Designing a minibinder against EthD

The target is the ethyl tert-butyl ether degradation protein EthD from Sphingomonadales, possibly a single domain of it.

Target sequence: MAKLIVYYPRHEGHKFDRDYYKGTHMDVVNDAWGPHGLTGADVSWPYDDSQPFACLVALNFGSQDEIDAALGSPGTPGVLADVARFTDIEPAIYRTA

Starting minibinder: NVREFIERFVERFERRFARYDERVREIAEEWAEAIRRFLMRFREEAQRRRGRGEEEEEEIIRQIIRLVRLAIRTFENFVRNLERRRRQ

Co-folded model of the target and the binder:
């Protein structure tokens, strides 16, 4: 099992539409990466405003090979383009073992 | 001109990955075409909905820059991991 962590570092006055993220954006993600082994998404919201991220999601895959296939797939540009629909934060990636 | 910005930034994406092997270049070309289509559609939708003001063009340009920057970072992560694994 391998995880792709996507996190959104907060800044003053940032925007983050949680309902869009949980709904429409996750649909976009599942459509693009489900064929490449994505099995689940565990979304975490910050406990309070002192936390460094506005959102952190753990995307579950079966292997690092599947993460590579997903990131390199032709569906990934659509996932990236959808980010502007819910946030002005630039996402960052953290790969787990 | 917004269309010219789109084409220039898509070409920058392709050029950044041109030195890699054929497989990586093919994937980068597929991404570049997908990015181009998304940006052109975004431009058309924004112009239809909001009109033709200078502020609207600036917003479109900002979104172009954001998407291309994010695409470059994401593709670089993919390529770096692919190259590292090939060496081991």
């Amino acid at each position: 099992m391998a995880k792709l962590i996507v996190y959104y570092p907060r800044h003053e006055g940032h925007k983050f539409d949680r309902d869009y993220y949980k709904g429409t954006h996750m649909d976009v993600v599942n459509d693009a990466w489900g064929p490449h082994g994505l099995t689940g998404a565990d979304v975490s919201w910050p406990y309070d405003d002192s936390q460094p991220f506005a959102c952190l999601v753990a995307l579950n895959f079966g292997s690092q090979d599947e993460i590579d296939a997903a990131l390199g797939s032709p569906g990934t540009p659509g996932v990236l383009a959808d980010v502007a629909r819910f946030t002005d934060i630039e996402p960052a990636i953290y790969r787990t073992a | 001109n917004v269309r010219e910005f789109i084409e220039r930034f898509v070409e920058r994406f392709e050029r950044r990955f041109a030195r890699y092997d054929e497989r990586v270049r093919e994937i980068a070309e597929e991404w570049a075409e997908a990015i181009r289509r998304f940006l052109m559609r975004f431009r058309e939708e924004a112009q239809r909905r909001r009109g033709r003001g200078e502020e609207e063009e600036e917003e479109i340009i900002r979104q172009i820059i954001r998407l291309v920057r994010l695409a470059i970072r994401t593709f670089e992560n993919f390529v770096r991991n692919l190259e590292r694994r090939r060496r081991q």

All structures and outcomes here are computed predictions of interface quality, and none has been tested by experiment.

Trial 1. The starting design is the first template, meaning the best design so far. What happens with Ile35 to Met in its helix 2, plus Arg73 to His and Phe78 to Asn in helix 3? Result: The variant ranks far lower and cannot be placed reliably on the target. In the template, Ile35 grazes target Pro77, Arg73 forms a salt bridge with target Glu90, and Phe78 covers target Asp68, Leu71 and Gly72. Losing the charge or the ring could each be costly.

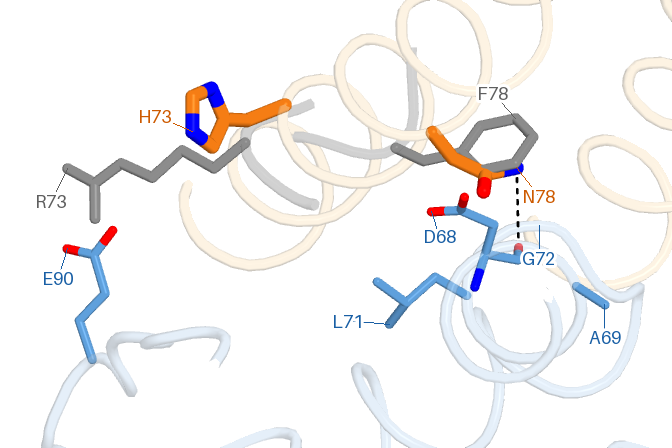
Phe78 to Asn and Arg73 to His near target Asp68, Leu71, Gly72 and Glu90, with old side chains gray, new ones orange and target residues blue. Throughout, dashed lines are the polar contacts of just the one model drawn; the description keeps to bonds found in a majority of the models.

Trial 2. How does the binder fare with Trp31 to Leu in helix 2, Leu67 to Phe in helix 3, and Arg73 to Lys? Result: Predicted binding is far worse, with no dependable pose. Trp31 lies against target Gly72, Thr76 and Pro77 and hydrogen-bonds to the backbone of Gly72 and Ser73, bonds a leucine side chain cannot make. Phenylalanine might also crowd target Leu80 and Ala81, where Leu67 rests.

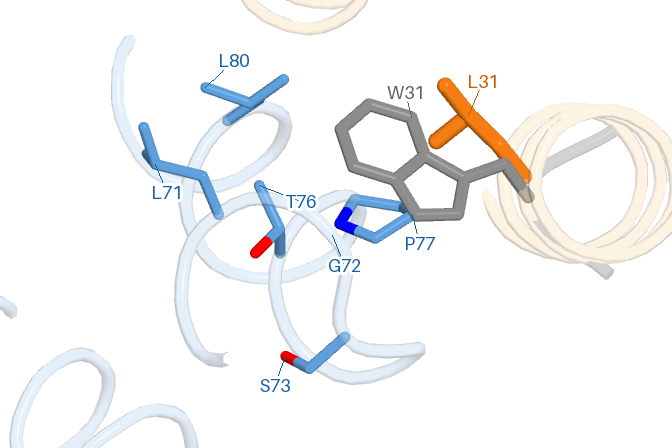
Trp31 to Leu, laid onto the template's pose, near target Gly72, Ser73, Thr76 and Pro77.

Trial 3. What comes of Phe38 to Val in helix 2, with Arg66 to Tyr and Arg85 to His in helix 3? Result: The ranking is about level, so the template stays. Val38 largely withdraws from target Gly78 and Ala81, and His85 replaces salt bridges to target Asp65 and Asp68 with a hydrogen bond to Asp68. Tyr66 meets target Val83 and Ala84, shifting a backbone hydrogen bond from Thr87 to Ile89. Gains and losses may cancel.

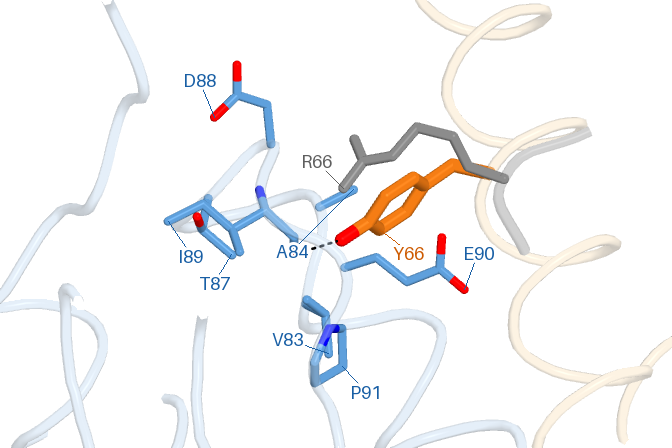
Arg66 to Tyr near target Val83, Ala84, Thr87 and Ile89.

Trial 4. What do Leu67 to Met, Arg73 to Ile and Asn77 to Asp, all in helix 3, do together? Result: They are predicted to weaken binding. Asp77 gains a salt bridge to target Arg95, but Ile73 gives up the one to target Glu90, and Met67 trades target Leu80 for Ala84. The new charge pair apparently does not cover the losses.

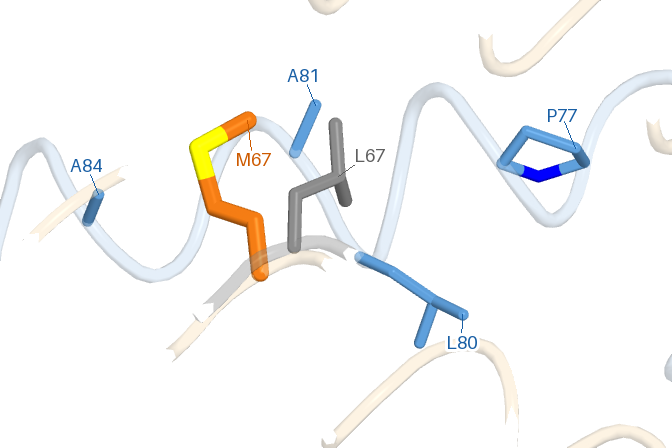
Leu67 to Met near target Leu80, Ala81 and Ala84.

Trial 5. What is the effect of Phe78 to Asn alone? Result: The design ranks far lower and has no trustworthy pose. A small polar amide probably cannot replace the ring's nonpolar cover over target Leu71 and Gly72. This edit would be enough to explain trial 1.

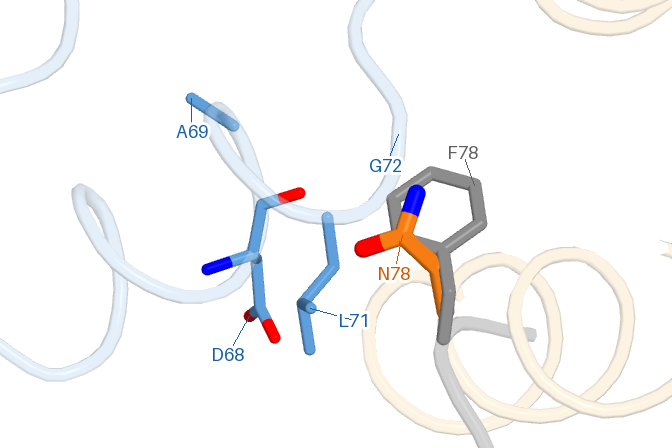
Phe78 to Asn near target Asp68, Leu71 and Gly72.

Trial 6. How about Glu45 to Asp in helix 2, with Gln63 to Asn and Arg86 to Ala in helix 3? Result: The variant is predicted to bind worse. Aspartate keeps the charge but is shorter, and the salt bridge to target Arg85 disappears. That is the likeliest cause, since the other edited positions have little or no contact before or after.

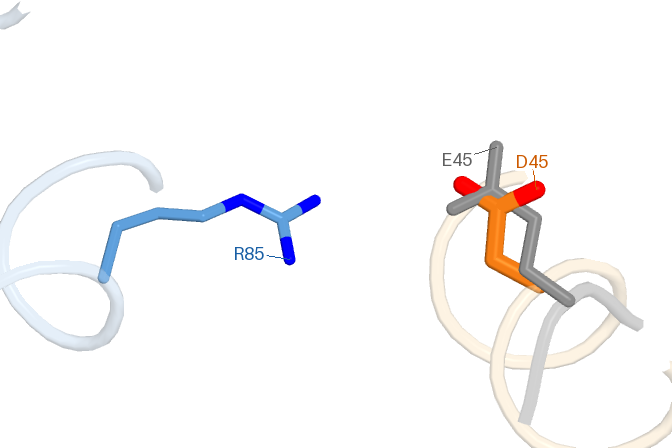
Glu45 to Asp near target Arg85.

Trial 7. What follows from Gln63 to Leu, Ala71 to Met and Asn81 to Gln along helix 3? Result: The design ranks far higher and becomes the template. Ala71 hardly reaches target Leu80, whereas Met71 nestles against target Pro77, Leu80 and Ala81. Leu63 makes no lasting contact and Gln81 only skims target Arg95. Filling a nonpolar gap is the probable gain, though methionine is not tested alone.

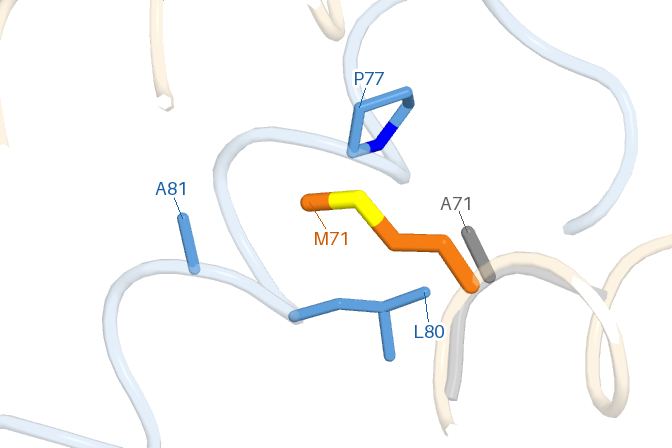
Ala71 to Met near target Pro77, Leu80 and Ala81.

Trial 8. How does the new template respond to Ala34 to Gln in helix 2, Arg73 to Trp and Phe78 to Val? Result: Predicted binding weakens greatly. Gln34 adds target Pro74 to its contact with Pro77, and Trp73 reaches target Ala92 and Ile93. However, the salt bridge to target Glu90 goes, and the shorter Val78 loses target Asp68. These losses seem to outweigh the new packing.

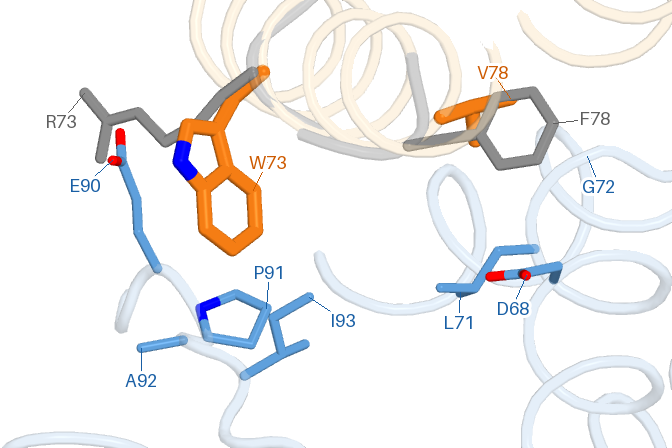
Phe78 to Val and Arg73 to Trp near target Asp68, Leu71, Glu90, Ala92 and Ile93.

Trial 9. What does Thr74 to His, in helix 3, do by itself? Result: It ranks far lower. His74 keeps threonine's contact with target Leu80 and adds Ile93, while binder Leu67 loses target Ala84. The contacts alone do not explain so large a drop, but a polar ring may sit poorly between nonpolar side chains.

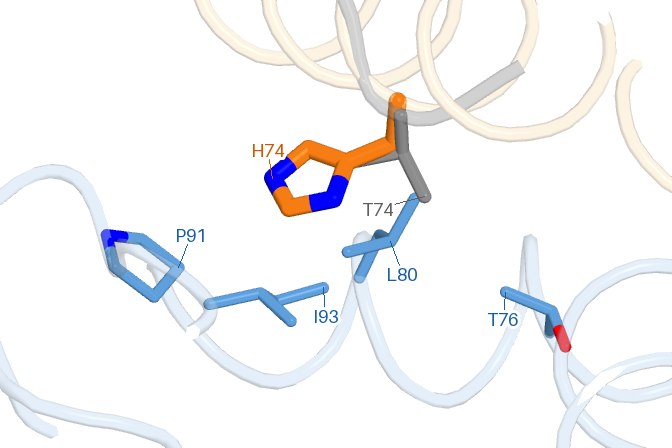
Thr74 to His near target Leu80 and Ile93.

Trial 10. What happens with Glu30 to Val and Trp31 to Glu in helix 2, plus Arg85 to Ser? Result: The variant is predicted to bind far worse, and its placement is uncertain. Glu30 only brushes target Pro74, so the other edits are likelier causes. Glutamate puts a charge where tryptophan lies against target Pro77 and Leu80, and serine cannot form salt bridges with target Asp65 and Asp68.

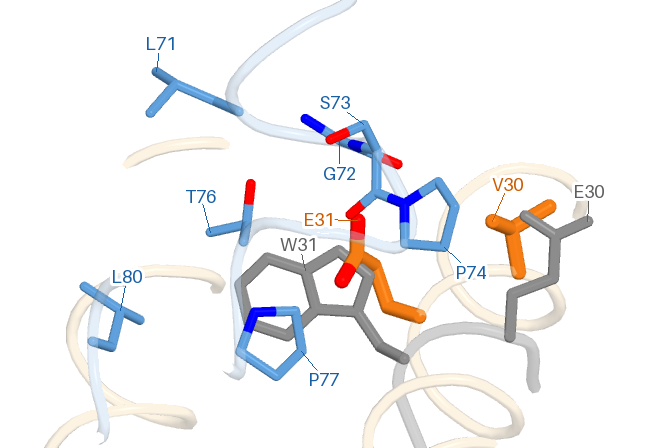
Trp31 to Glu and Glu30 to Val near target Gly72, Pro74, Pro77 and Leu80.

Trial 11. How does Phe38 to Asp fare on its own? Result: It is predicted to strengthen binding and is carried forward. Phe38 leans on target Pro77 and Gly78, whereas Asp38 stays against Gly78 and hydrogen-bonds to its backbone. That glycine lies near the start of a target helix, where an exposed backbone NH would plausibly suit a carboxylate.

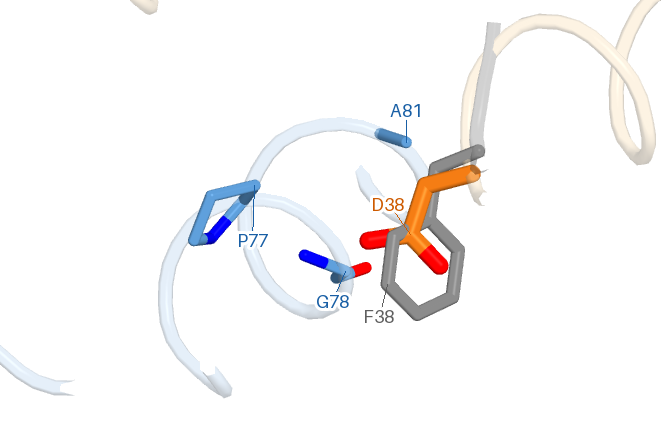
Phe38 to Asp near target Pro77, Gly78 and Ala81.

Trial 12. What about Ile27 to Val in helix 2, with Met71 to Gln and Leu82 to Met in helix 3? Result: The ranking falls sharply. Val27 still meets target Gly72, and position 82 loses only a faint contact with target Asp68. Gln71 hydrogen-bonds to the backbone of target Pro77 but leaves Ala81, and its amide is probably a poor match for this nonpolar spot.

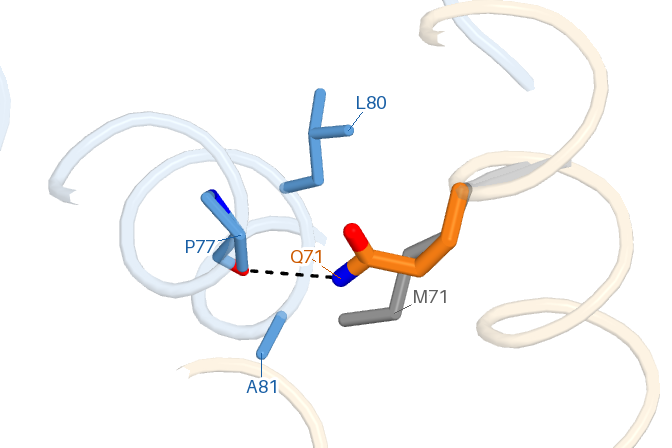
Met71 to Gln near target Pro77, Leu80 and Ala81.

Trial 13. What does Glu44 to Arg in helix 2 do? Result: The ranking is essentially unchanged, and the edit is not kept. Neither side chain engages the target consistently, which probably explains why reversing the charge matters so little.

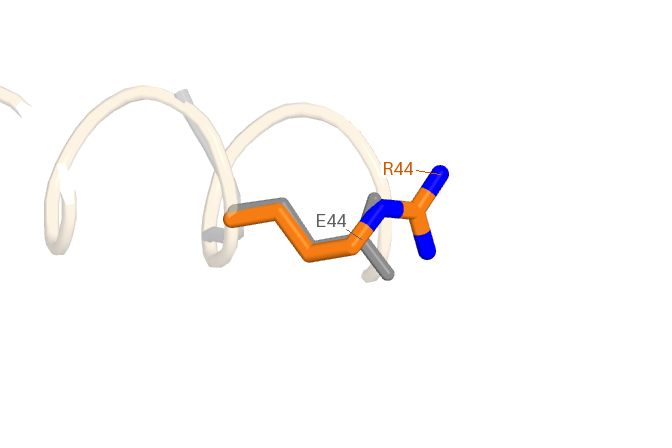
Glu44 to Arg, with no target residue near enough to draw.

Trial 14. How do Glu45 to Arg, Leu67 to Met and Phe78 to Lys work together? Result: Predicted binding is much weaker. Arg45 turns the salt bridge with target Arg85 into a likely repulsion. Lys78 hydrogen-bonds to the backbone of target Asp68 but loses Leu71, while Met67 keeps leucine's partners, target Ala81 and Ala84. The charged replacements are the main suspects.

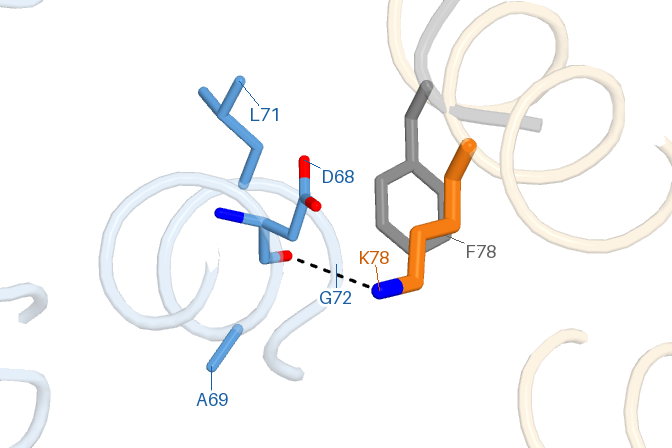
Phe78 to Lys near target Asp68, Leu71 and Gly72.

Trial 15. What comes of Arg41 to Gln in helix 2, Thr74 to Ile and Phe78 to Leu? Result: The variant ranks higher and becomes the template. Ile74 spans target Leu80 and Ile93, as histidine does in trial 9, but with a nonpolar side chain that probably suits them better. Leu78 gives up target Gly72 yet keeps Asp68 and Leu71, and position 41 remains out of contact. Binder Trp31 and Arg73 also gain hydrogen bonds to the target backbone. No single edit can be credited.

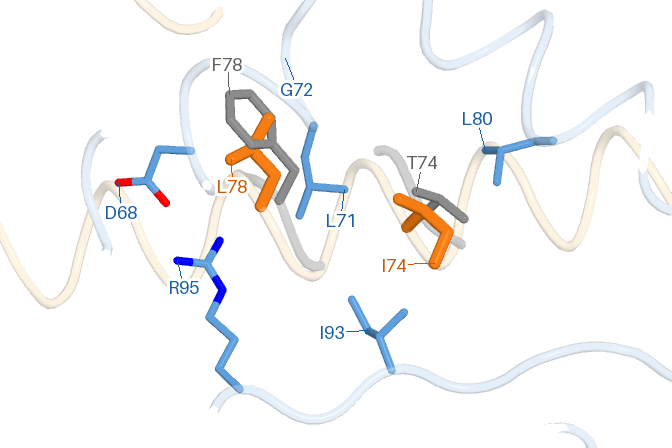
Phe78 to Leu and Thr74 to Ile near target Asp68, Leu71, Leu80 and Ile93.

Trial 16. What is the effect of Phe42 to Leu in helix 2, Glu45 to Gln and Arg85 to His? Result: The design is predicted to bind worse. Leu42 loses the ring's packing against target Ala84 and Arg85, and Gln45 reduces its salt bridge with that arginine to a hydrogen bond. Binder His85 gives up the salt bridges to target Asp65 and Asp68. Each loss may contribute.

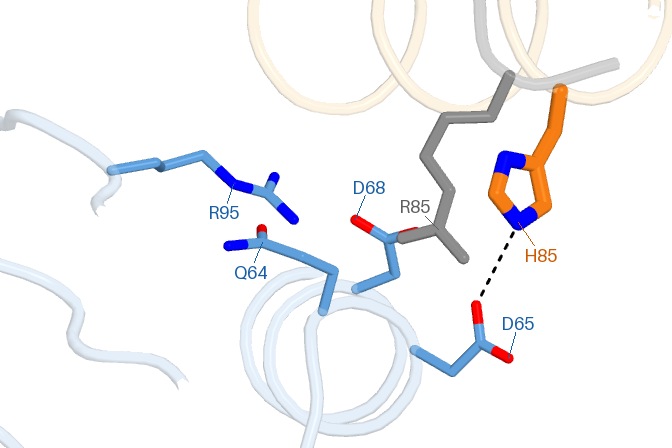
Binder Arg85 to His near target Gln64, Asp65, Asp68 and Arg95.

Trial 17. How does the template take Ile27 to Met, Arg73 to Glu and Leu78 to His? Result: The variant ranks far lower. Glu73 faces target Glu90 with a like charge in place of a salt bridge, His78 exchanges target Leu71 for Gly72, and Met27 leaves that glycine. Repulsion and lost nonpolar packing are both plausible causes.

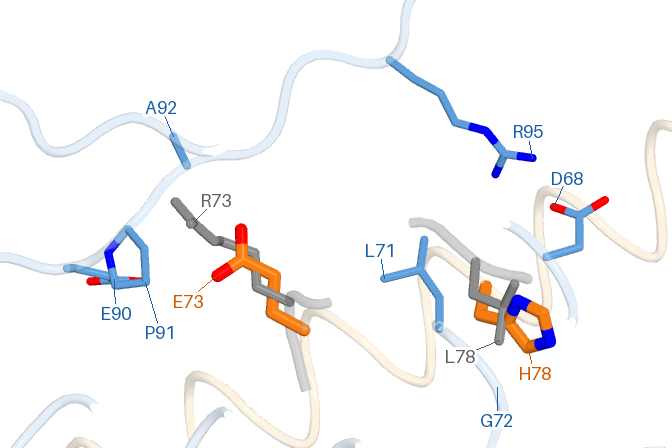
Leu78 to His and Arg73 to Glu near target Asp68, Leu71, Gly72 and Glu90.

Trial 18. What happens with Trp31 to Met, Glu45 to Tyr and Leu67 to Met? Result: These edits are predicted to weaken binding severely. Met31 still touches target Gly72 and Pro77, but loses Thr76, Leu80 and tryptophan's backbone hydrogen bonds. Tyr45 forfeits the salt bridge to target Arg85, and Met67 loses target Ala84. Nonpolar character alone seems insufficient at position 31.

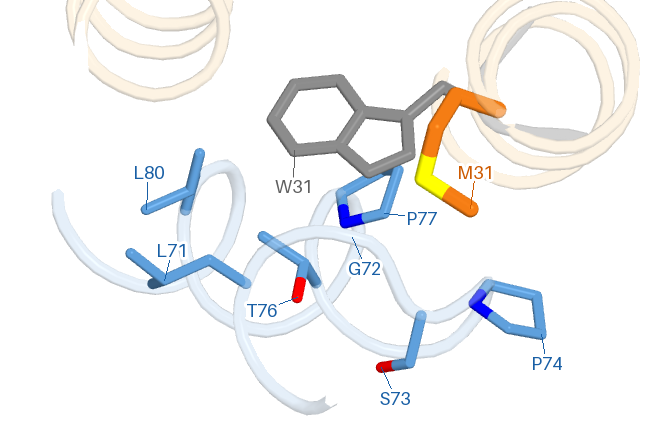
Trp31 to Met near target Gly72, Ser73, Thr76, Pro77 and Leu80.

Trial 19. What do Ala34 to Ile, Ile35 to Val and Arg85 to His do? Result: The variant ranks far lower, with no reliable docking position. Ala34 and Ile35 both touch target Pro77, so a bulky branch at 34 may crowd it while valine falls short. Histidine probably costs the salt bridges to target Asp65 and Asp68, but it appears in trials 3 and 16 without so large a drop.

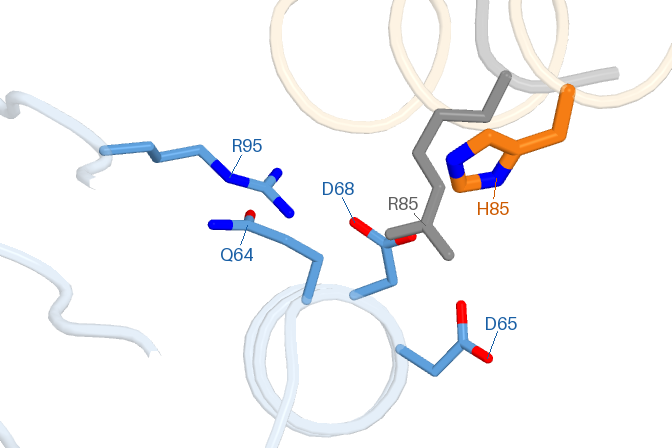
Binder Arg85 to His near target Gln64, Asp65, Asp68 and Arg95.

The best design is the template from trial 15, which ranks far higher than the start and has a confidently predicted interface. It carries Phe38 to Asp, Arg41 to Gln, Gln63 to Leu, Ala71 to Met, Thr74 to Ile, Phe78 to Leu and Asn81 to Gln.

Final sequence: NVREFIERFVERFERRFARYDERVREIAEEWAEAIRRDLMQFREEAQRRRGRGEEEEEEIIRLIIRLVRLMIRIFENLVRQLERRRRQ

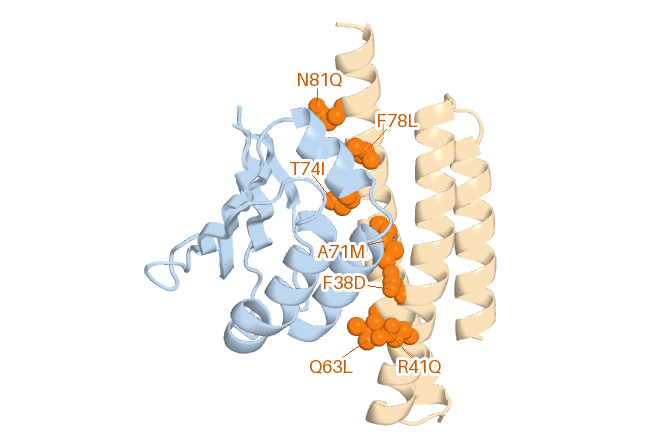
The final complex, with the target pale blue, the binder pale orange and side chains that differ from the start as orange spheres.

What does this target want from a binder? The predictions favor nonpolar cover for target Leu71, Pro77, Leu80, Ala81, Ala84 and Ile93, supplied by binder Phe42, Leu67, Leu70, Met71, Ile74 and leucine or phenylalanine at 78. They favor Trp31, which combines broad packing with hydrogen bonds to the target backbone, a small residue at 34, and Asp38 beside target Gly78. Around this core they favor long, complementary charges: binder Glu45 for target Arg85, binder Arg73 for target Glu90 and, less decisively, binder Arg85 for target Asp65 and Asp68.

The predictions disfavor replacing Trp31, putting asparagine, histidine, glutamine or lysine into the nonpolar patch at binder positions 71, 74 and 78, and shortening or reversing the charged partners. Asp38, and the penalties for His74 and Asn78, rest on single edits, while the other preferences are inferred from combinations and modelled contacts.